The surface covered by the binder comprised strands, adjoining loops and a helix edge of 6-carboxy-5,6,7,8-tetrahydropterin synthase.

Target sequence: MSSAPDPAPFSLEVEVEFAAAHAIVLMGERERLHGHNWRVVVSVAGDRLDGEELLCDFHAIERMLGAIVAPFRDGNLNETAPFDRVNPTAEAVARYIGAELAAALIRTTPTVHLEWVRVTEAPRCTAVVRLARAQRQQP

Starting 73-residue minibinder: RRPQIVEGDDGNYFLVAGKRAFKLYRDRDGYYLRYRDRAVRLTEEEFELFRREPGSERALEIYRRILRALERR

Predicted starting complex, target first:
């Protein structure tokens, strides 16, 4: 018998884009600064629709995601918190967005949870952060 | 801080100064430096100066002009 929680039956995907420059440390060497059109896709999931057949207000999700990435827009990530101190890899950007959005959902929309964040910094390069579903004892 | 030129994915460039990254591009209507929802038109000479010598004193003078223009709105 599987011990993993069943996947939620419903999910919504929300996307934002922003332009930003970054330089990462790669193999011990800092690369040249380079600019990307970053694409971020998040998946929020849940078990139930409401009385109007909605999982959640996805416009609120869009606004929260937009607010999280707003400081990065048309910026140099290496000069923008937290990436002024953390190597601004696609993985790290995805992790940061995931942590911020997950916290916001717990406060505002507890009927859904964040499943994953996908961050694409270059046309063929996507980092994915997957978030563990909170363990709940089912009746 | 002195600006630097940065290559982008789509054959365009960015002019990076401190926290800001301005998109440096051209189209059939002219040459531009874009920041967020605003663009400032450049001459061809200004565009090439930013691309080739972003840290020069002349480039800095033009960059300061652009910053003042952006701040007026």
């Amino acid at each position: 018998m599987s011990s993993a929680p069943d996947p939620a039956p419903f999910s919504l995907e929300v996307e934002v884009e922003f332009a930003a420059a970054h330089a990462i440390v790669l193999m011990g060497e800092r690369e040249r600064l380079h600019g990307h059109n970053w694409r971020v896709v998040v998946s929020v999931a849940g078990d139930r629709l409401d009385g109007e057949e909605l999982l959640c207000d996805f416009h609120a999700i869009e606004r929260m995601l937009g607010a999280i990435v707003a400081p990065f827009r048309d910026g140099n990530l290496n000069e923008t918190a937290p990436f002024d101190r953390v190597n601004p890899t696609a993985e790290a950007v995805a992790r940061y967005i995931g942590a911020e959005l997950a916290a916001a959902l717990i406060r505002t929309t507890p009927t859904v949870h964040l499943e994953w964040v996908r961050v694409t910094e270059a046309p063929r390069c996507t980092a994915v952060v997957r978030l563990a579903r909170a363990q709940r004892q089912q009746p | 801080r002195r600006p630097q030129i940065v290559e982008g994915d789509d054959g365009n460039y960015f002019l990076v100064a401190g926290k800001r990254a301005f998109k440096l591009y051209r189209d059939r209507d002219g040459y531009y430096l874009r920041y967020r929802d605003r663009a400032v038109r450049l001459t061809e000479e200004e565009f090439e100066l930013f691309r080739r010598e972003p840290g020069s004193e002349r480039a800095l003078e033009i960059y300061r002009r652009i910053l003042r223009a952006l701040e007026r709105r």

The binder's first strand lay along target Leu33 to Gly35, while its third and fourth strands and nearby loops met target Arg73 to Asn76. Each mutant was compared with the baseline, the best design up to that point. All structures and binding effects were computed and would need experimental confirmation.

## Mutant 1

Binder Arg36, in a loop, contacted target Arg73 and Asp74. Changing arginine 36 to lysine could be regarded as neutral for predicted binding. Only the backbone hydrogen bond to Asp74 remained, suggesting that the other contacts were dispensable.

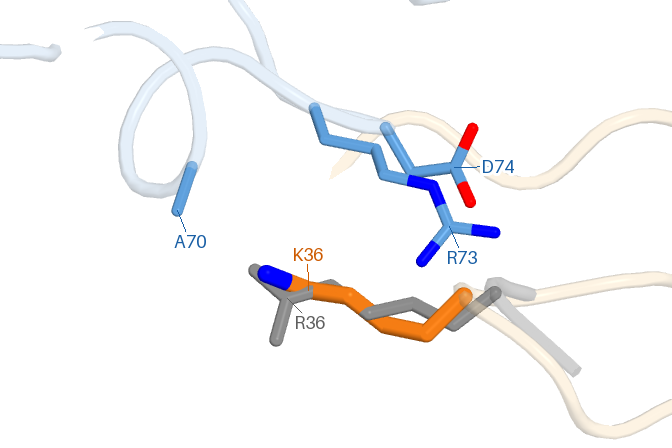
Arginine 36 (gray) to lysine (orange), with target Ala70, Arg73 and Asp74 in blue. These views use one predicted model apiece and draw its polar contacts as dashes; the text follows the consensus of the predictions, so the two can differ.

## Mutant 2

Binder Asp9, in another loop, hydrogen-bonded to target His36 and rested against it and Pro123. Calculations indicated that changing aspartate 9 to leucine disfavored complex formation. The mutant could not be placed reliably, perhaps because leucine's side chain cannot hydrogen-bond.

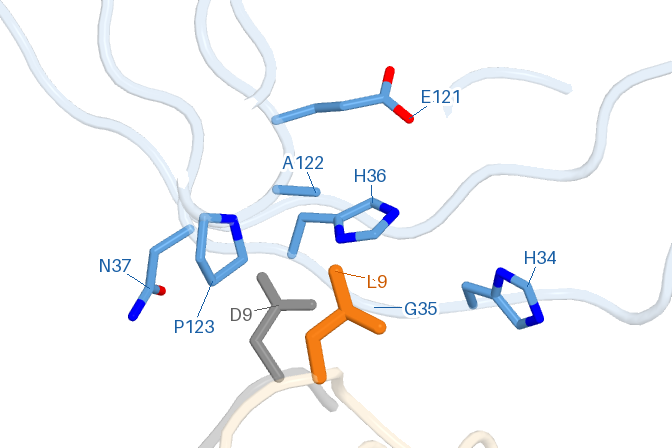
Aspartate 9 to leucine, with target His36, Asn37 and Pro123.

## Mutant 3

On the first strand, binder Val6 touched target Leu33 and His34. Changing valine 6 to tyrosine brought a decline in predicted binding. No dependable arrangement emerged; the ring may have been too bulky.

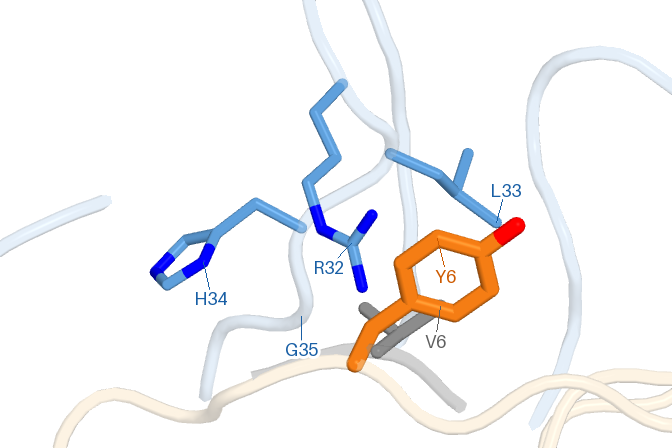
Valine 6 to tyrosine, with target Leu33 and His34.

## Mutant 4

Changing aspartate 9 to glutamine altered the binder residue facing target His36 and Pro123. The mutant was predicted to bind less well. Glutamine touched His36 but lost the hydrogen bond and Pro123 contact, so polarity alone seemed insufficient.

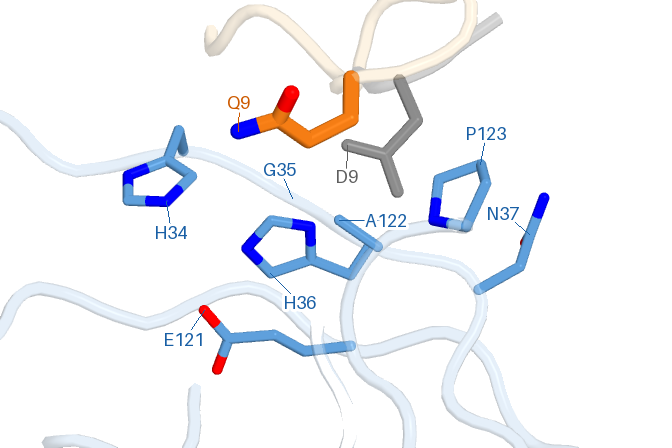
Aspartate 9 to glutamine, with target His36, Asn37 and Pro123.

## Mutant 5

On the third strand, binder Ala21 paired with the backbone of target Asp74 and lay against Gly75. For alanine 21 to lysine, the computed verdict was a large loss. The complex became uncertain, plausibly because a long, charged side chain could not fit.

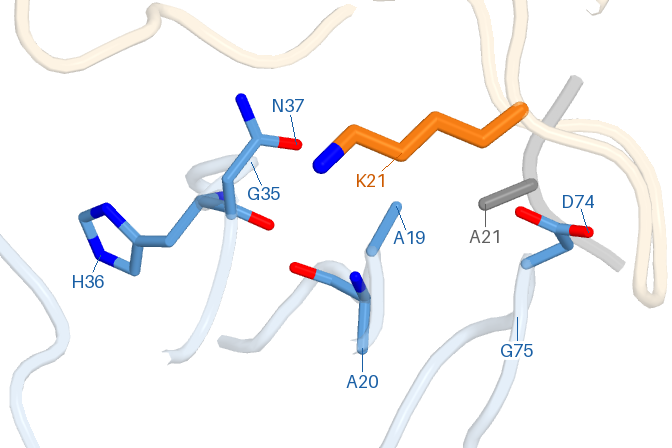
Alanine 21 to lysine, with target Ala19, Asp74 and Gly75.

## Mutant 6

Binder Gly8, on the first strand, only grazed target Gly35. For glycine 8 to leucine, binding was expected to rise greatly. Leucine covered target Gly35 and His36, probably burying surface that glycine had left open. Binder Asp10 also gained a hydrogen bond to target Asn37, and binder Phe14 reached target Ala20 and Ala21. This mutant became the baseline.

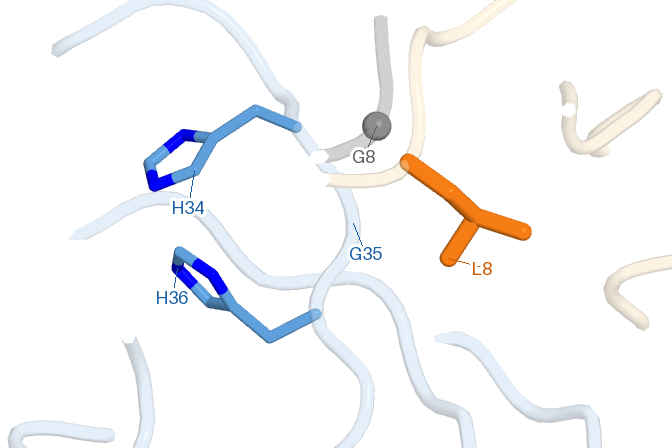
Glycine 8 to leucine, with target Gly35 and His36.

## Mutant 7

Binder Leu8 now rested on target Gly35 and His36. Changing leucine 8 to phenylalanine amounted to a neutral substitution for modelled binding. The ring additionally reached target Ala19 and Asn37, but binder Gln4 and Asp10 lost contacts with target Leu33 and Asn37, respectively, possibly cancelling any benefit. Leucine was retained.

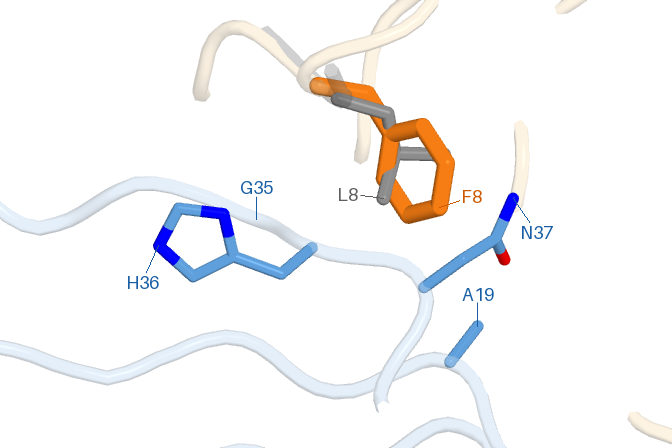
Leucine 8 to phenylalanine, with target Ala19, Gly35, His36 and Asn37.

## Mutant 8

In this baseline, binder Arg36 hydrogen-bonded to the backbone of target Arg73 and, through its own backbone, to Asp74. Changing arginine 36 to histidine was calculated to be neutral toward complex formation. Histidine kept both bonds and leaned against both residues, apparently adding little.

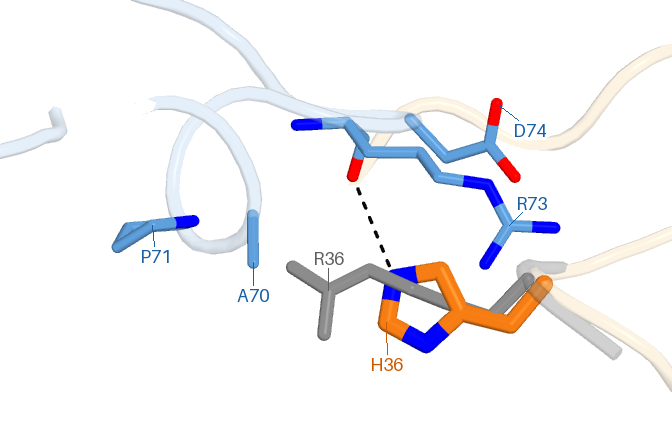
Arginine 36 to histidine, with target Arg73 and Asp74.

## Mutant 9

Changing arginine 36 to glutamine again replaced the binder's hydrogen-bonding partner for target Arg73 and Asp74. It produced no appreciable shift in predicted binding. Glutamine touched Asp74 and kept that backbone bond, suggesting that the bond to Arg73 was optional.

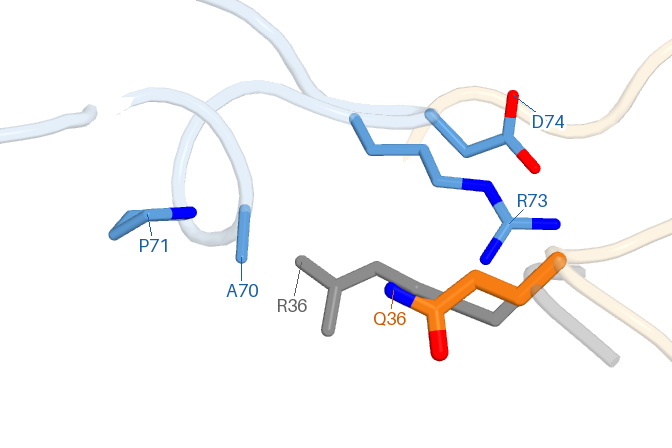
Arginine 36 to glutamine, with target Arg73 and Asp74.

## Mutant 10

Binder Asp9 now formed hydrogen bonds with target Gly35, His36 and Asn37. Changing aspartate 9 to tyrosine gave a predicted weaker binder. Tyrosine kept the backbone bond to Gly35 and met target Ala122 and Pro123, which apparently could not replace the lost polar network.

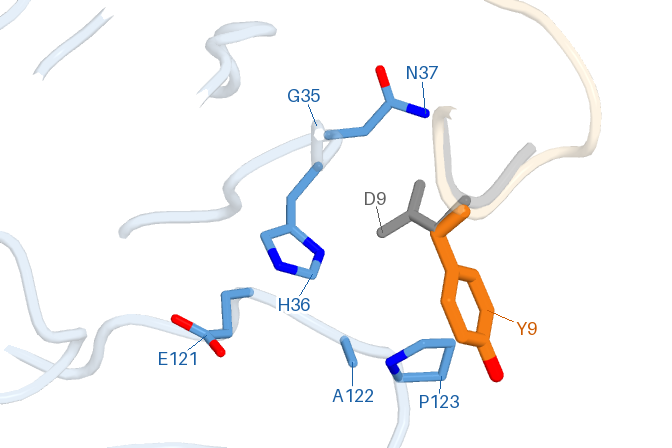
Aspartate 9 to tyrosine, with target His36, Asn37, Ala122 and Pro123.

## Mutant 11

Binder Val6 still adjoined target Leu33 and His34. Changing valine 6 to leucine was judged a large loss in computed binding. Those contacts persisted and binder Arg36 gained a bond to the backbone of target Pro71, but binder Glu7 lost its backbone bond to target Gly35, and binder Asp9 left target His36. Leucine, longer and less strand-favoring than valine, may have displaced the strand.

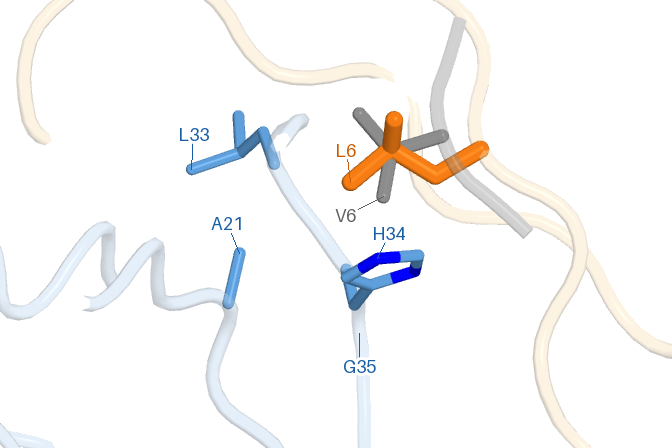
Valine 6 to leucine, with target Leu33, His34 and Gly35.

## Mutant 12

Binder Arg36 bridged target Arg73 and Asp74. For arginine 36 to glycine, binding was expected to fall. Glycine kept only the backbone bond to Asp74, and binder Phe14 parted from target Gly35. Since that bond had sufficed for lysine, greater loop flexibility was a plausible cause.

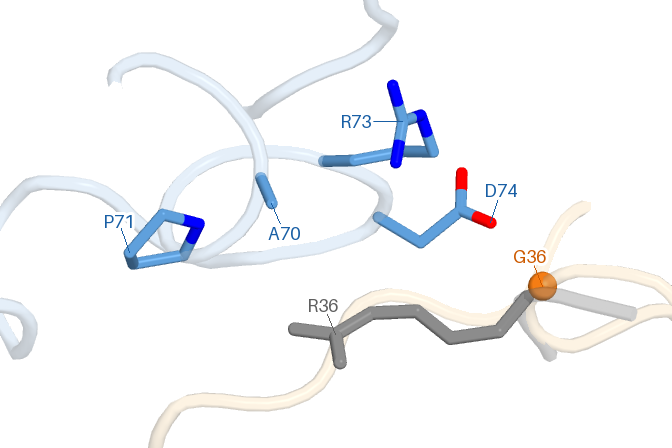
Arginine 36 to glycine, with target Arg73 and Asp74.

## Mutant 13

On the second strand, binder Phe14 covered target Ala19, Ala20, Ala21 and Gly35. Changing phenylalanine 14 to leucine could be considered neutral for predicted binding. Leucine reached only Ala20 and Ala21, while binder Glu7 and Asp9 lost their bonds to target Gly35 and His36, respectively. The contacts did not explain this tolerance.

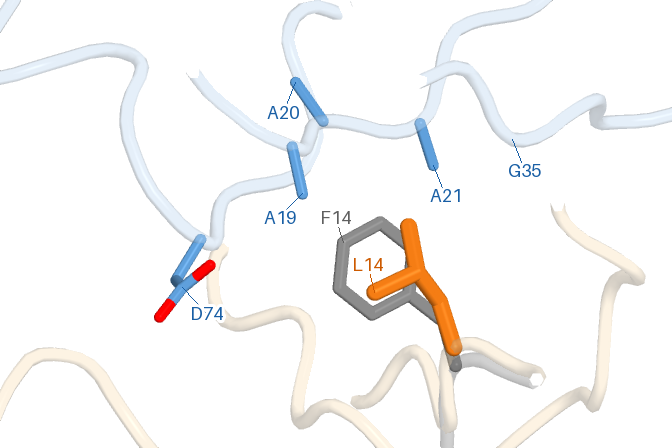
Phenylalanine 14 to leucine, with target Ala19, Ala20, Ala21 and Gly35.

## Mutant 14

Binder Asp10, a loop residue, hydrogen-bonded to target Asn37. Calculations indicated that changing aspartate 10 to glycine left complex formation about as favorable. Glycine made no lasting contact, so the bond was perhaps dispensable, or offset by a new one between binder Arg36 and the backbone of target Ala70.

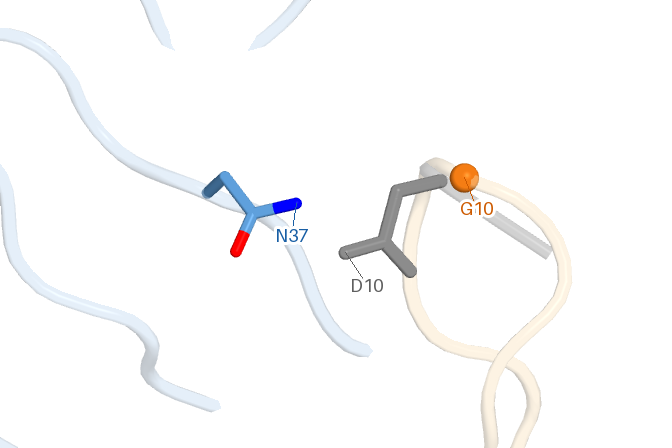
Aspartate 10 to glycine, with target Asn37.

## Mutant 15

Binder Phe14 still spanned target Ala19 to Ala21 and Gly35. For phenylalanine 14 to methionine, the computed verdict was a gain. Methionine touched only Ala19 and Ala20, and binder Ala21 lost its packing against target Asp74. The contacts did not explain the gain, although a flexible hydrophobic chain may have fitted more comfortably. Met14 joined Leu8 in the baseline.

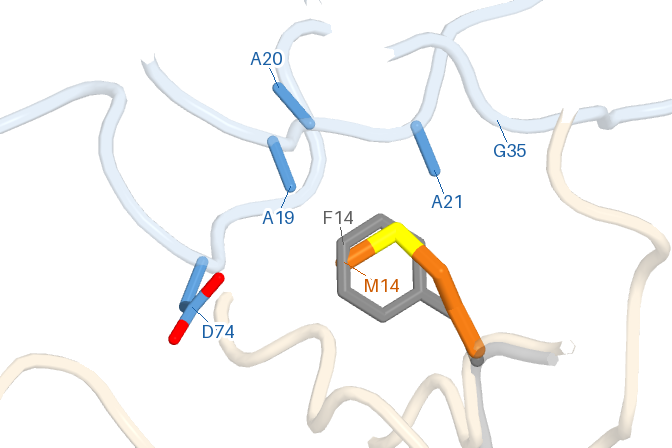
Phenylalanine 14 to methionine, with target Ala19, Ala20, Ala21 and Gly35.

## Mutant 16

Binder Glu7, on the first strand, shared a backbone hydrogen bond with target Gly35. Changing glutamate 7 to proline yielded a predicted better binder. The bond was unchanged, so proline may have helped by holding the backbone near its bound shape. Pro7 was carried forward.

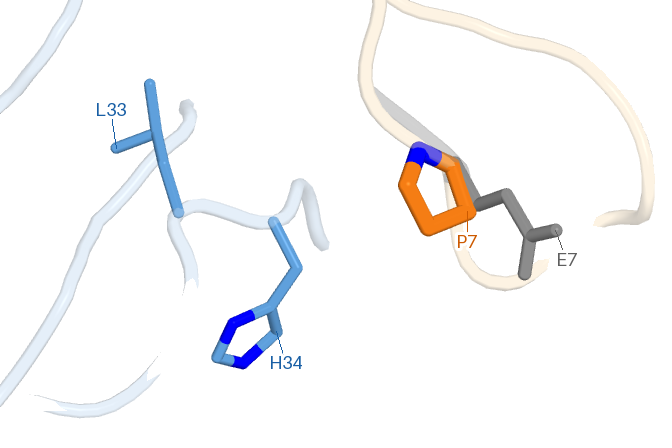
Glutamate 7 to proline, with target Leu33 and His34.

## Mutant 17

Binder Ala21 remained paired with target Asp74 and close against Gly75. Changing alanine 21 to asparagine brought a steep decline in predicted binding. As with lysine, no reliable complex emerged, suggesting room for only a small side chain.

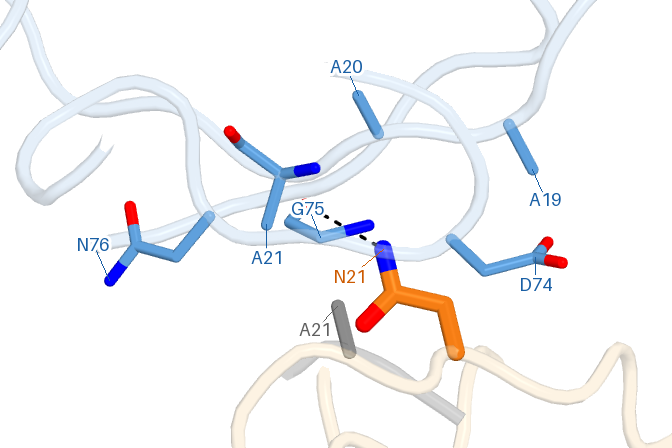
Alanine 21 to asparagine, with target Asp74, Gly75 and Asn76.

## Mutant 18

On the second strand, binder Val16 sat against target Leu33 and Asn76. Changing valine 16 to asparagine was predicted to make a far worse binder. Its placement was uncertain, possibly because a polar amide suited neither the strand nor hydrophobic Leu33.

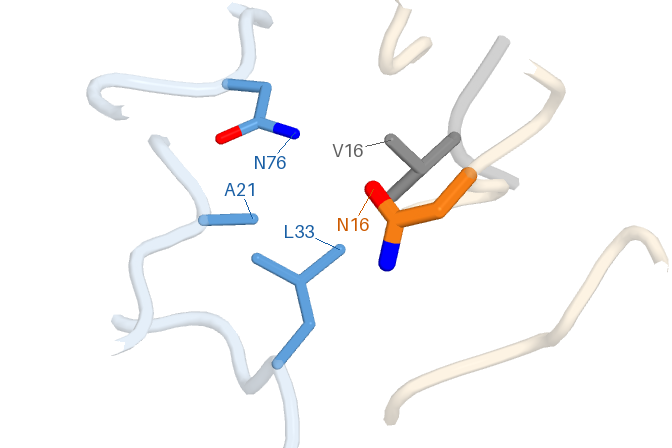
Valine 16 to asparagine, with target Ala21, Leu33 and Asn76.

## The resulting design

The best design combined glycine 8 to leucine, phenylalanine 14 to methionine and glutamate 7 to proline, and was predicted to bind far better than the starting design.

Final sequence: RRPQIVPLDDGNYMLVAGKRAFKLYRDRDGYYLRYRDRAVRLTEEEFELFRREPGSERALEIYRRILRALERR

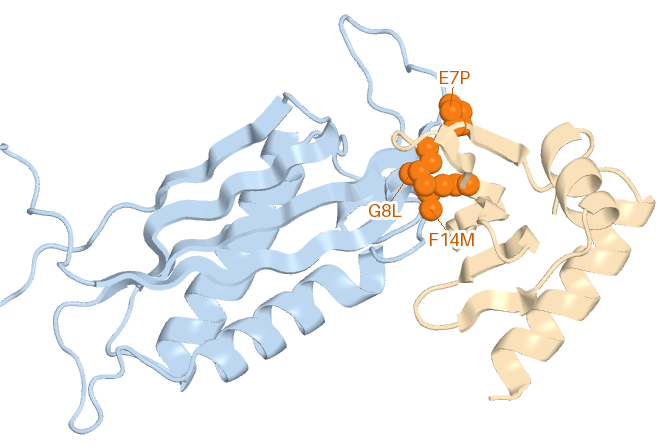
The final complex, with the target pale blue, the binder pale orange and the substituted side chains as orange spheres.

The predictions favored backbone pairing with target Gly35, Asp74 and Asn76, supported by closely fitted side chains. On the binder, they preferred leucine or phenylalanine at position 8 over target Gly35 and His36, proline at 7, and methionine at 14 against target Ala19 and Ala20. They also favored compact valines at binder positions 6 and 16 beside target Leu33, aspartate at 9 for hydrogen bonds to target His36 and Asn37, and alanine at 21 against target Gly75. Binder position 10 tolerated glycine, and position 36 accepted several polar side chains. The substitutions predicted to weaken binding, and thus to be avoided, were larger residues at 6 or 21, asparagine at 16, replacements of Asp9, and glycine at 36.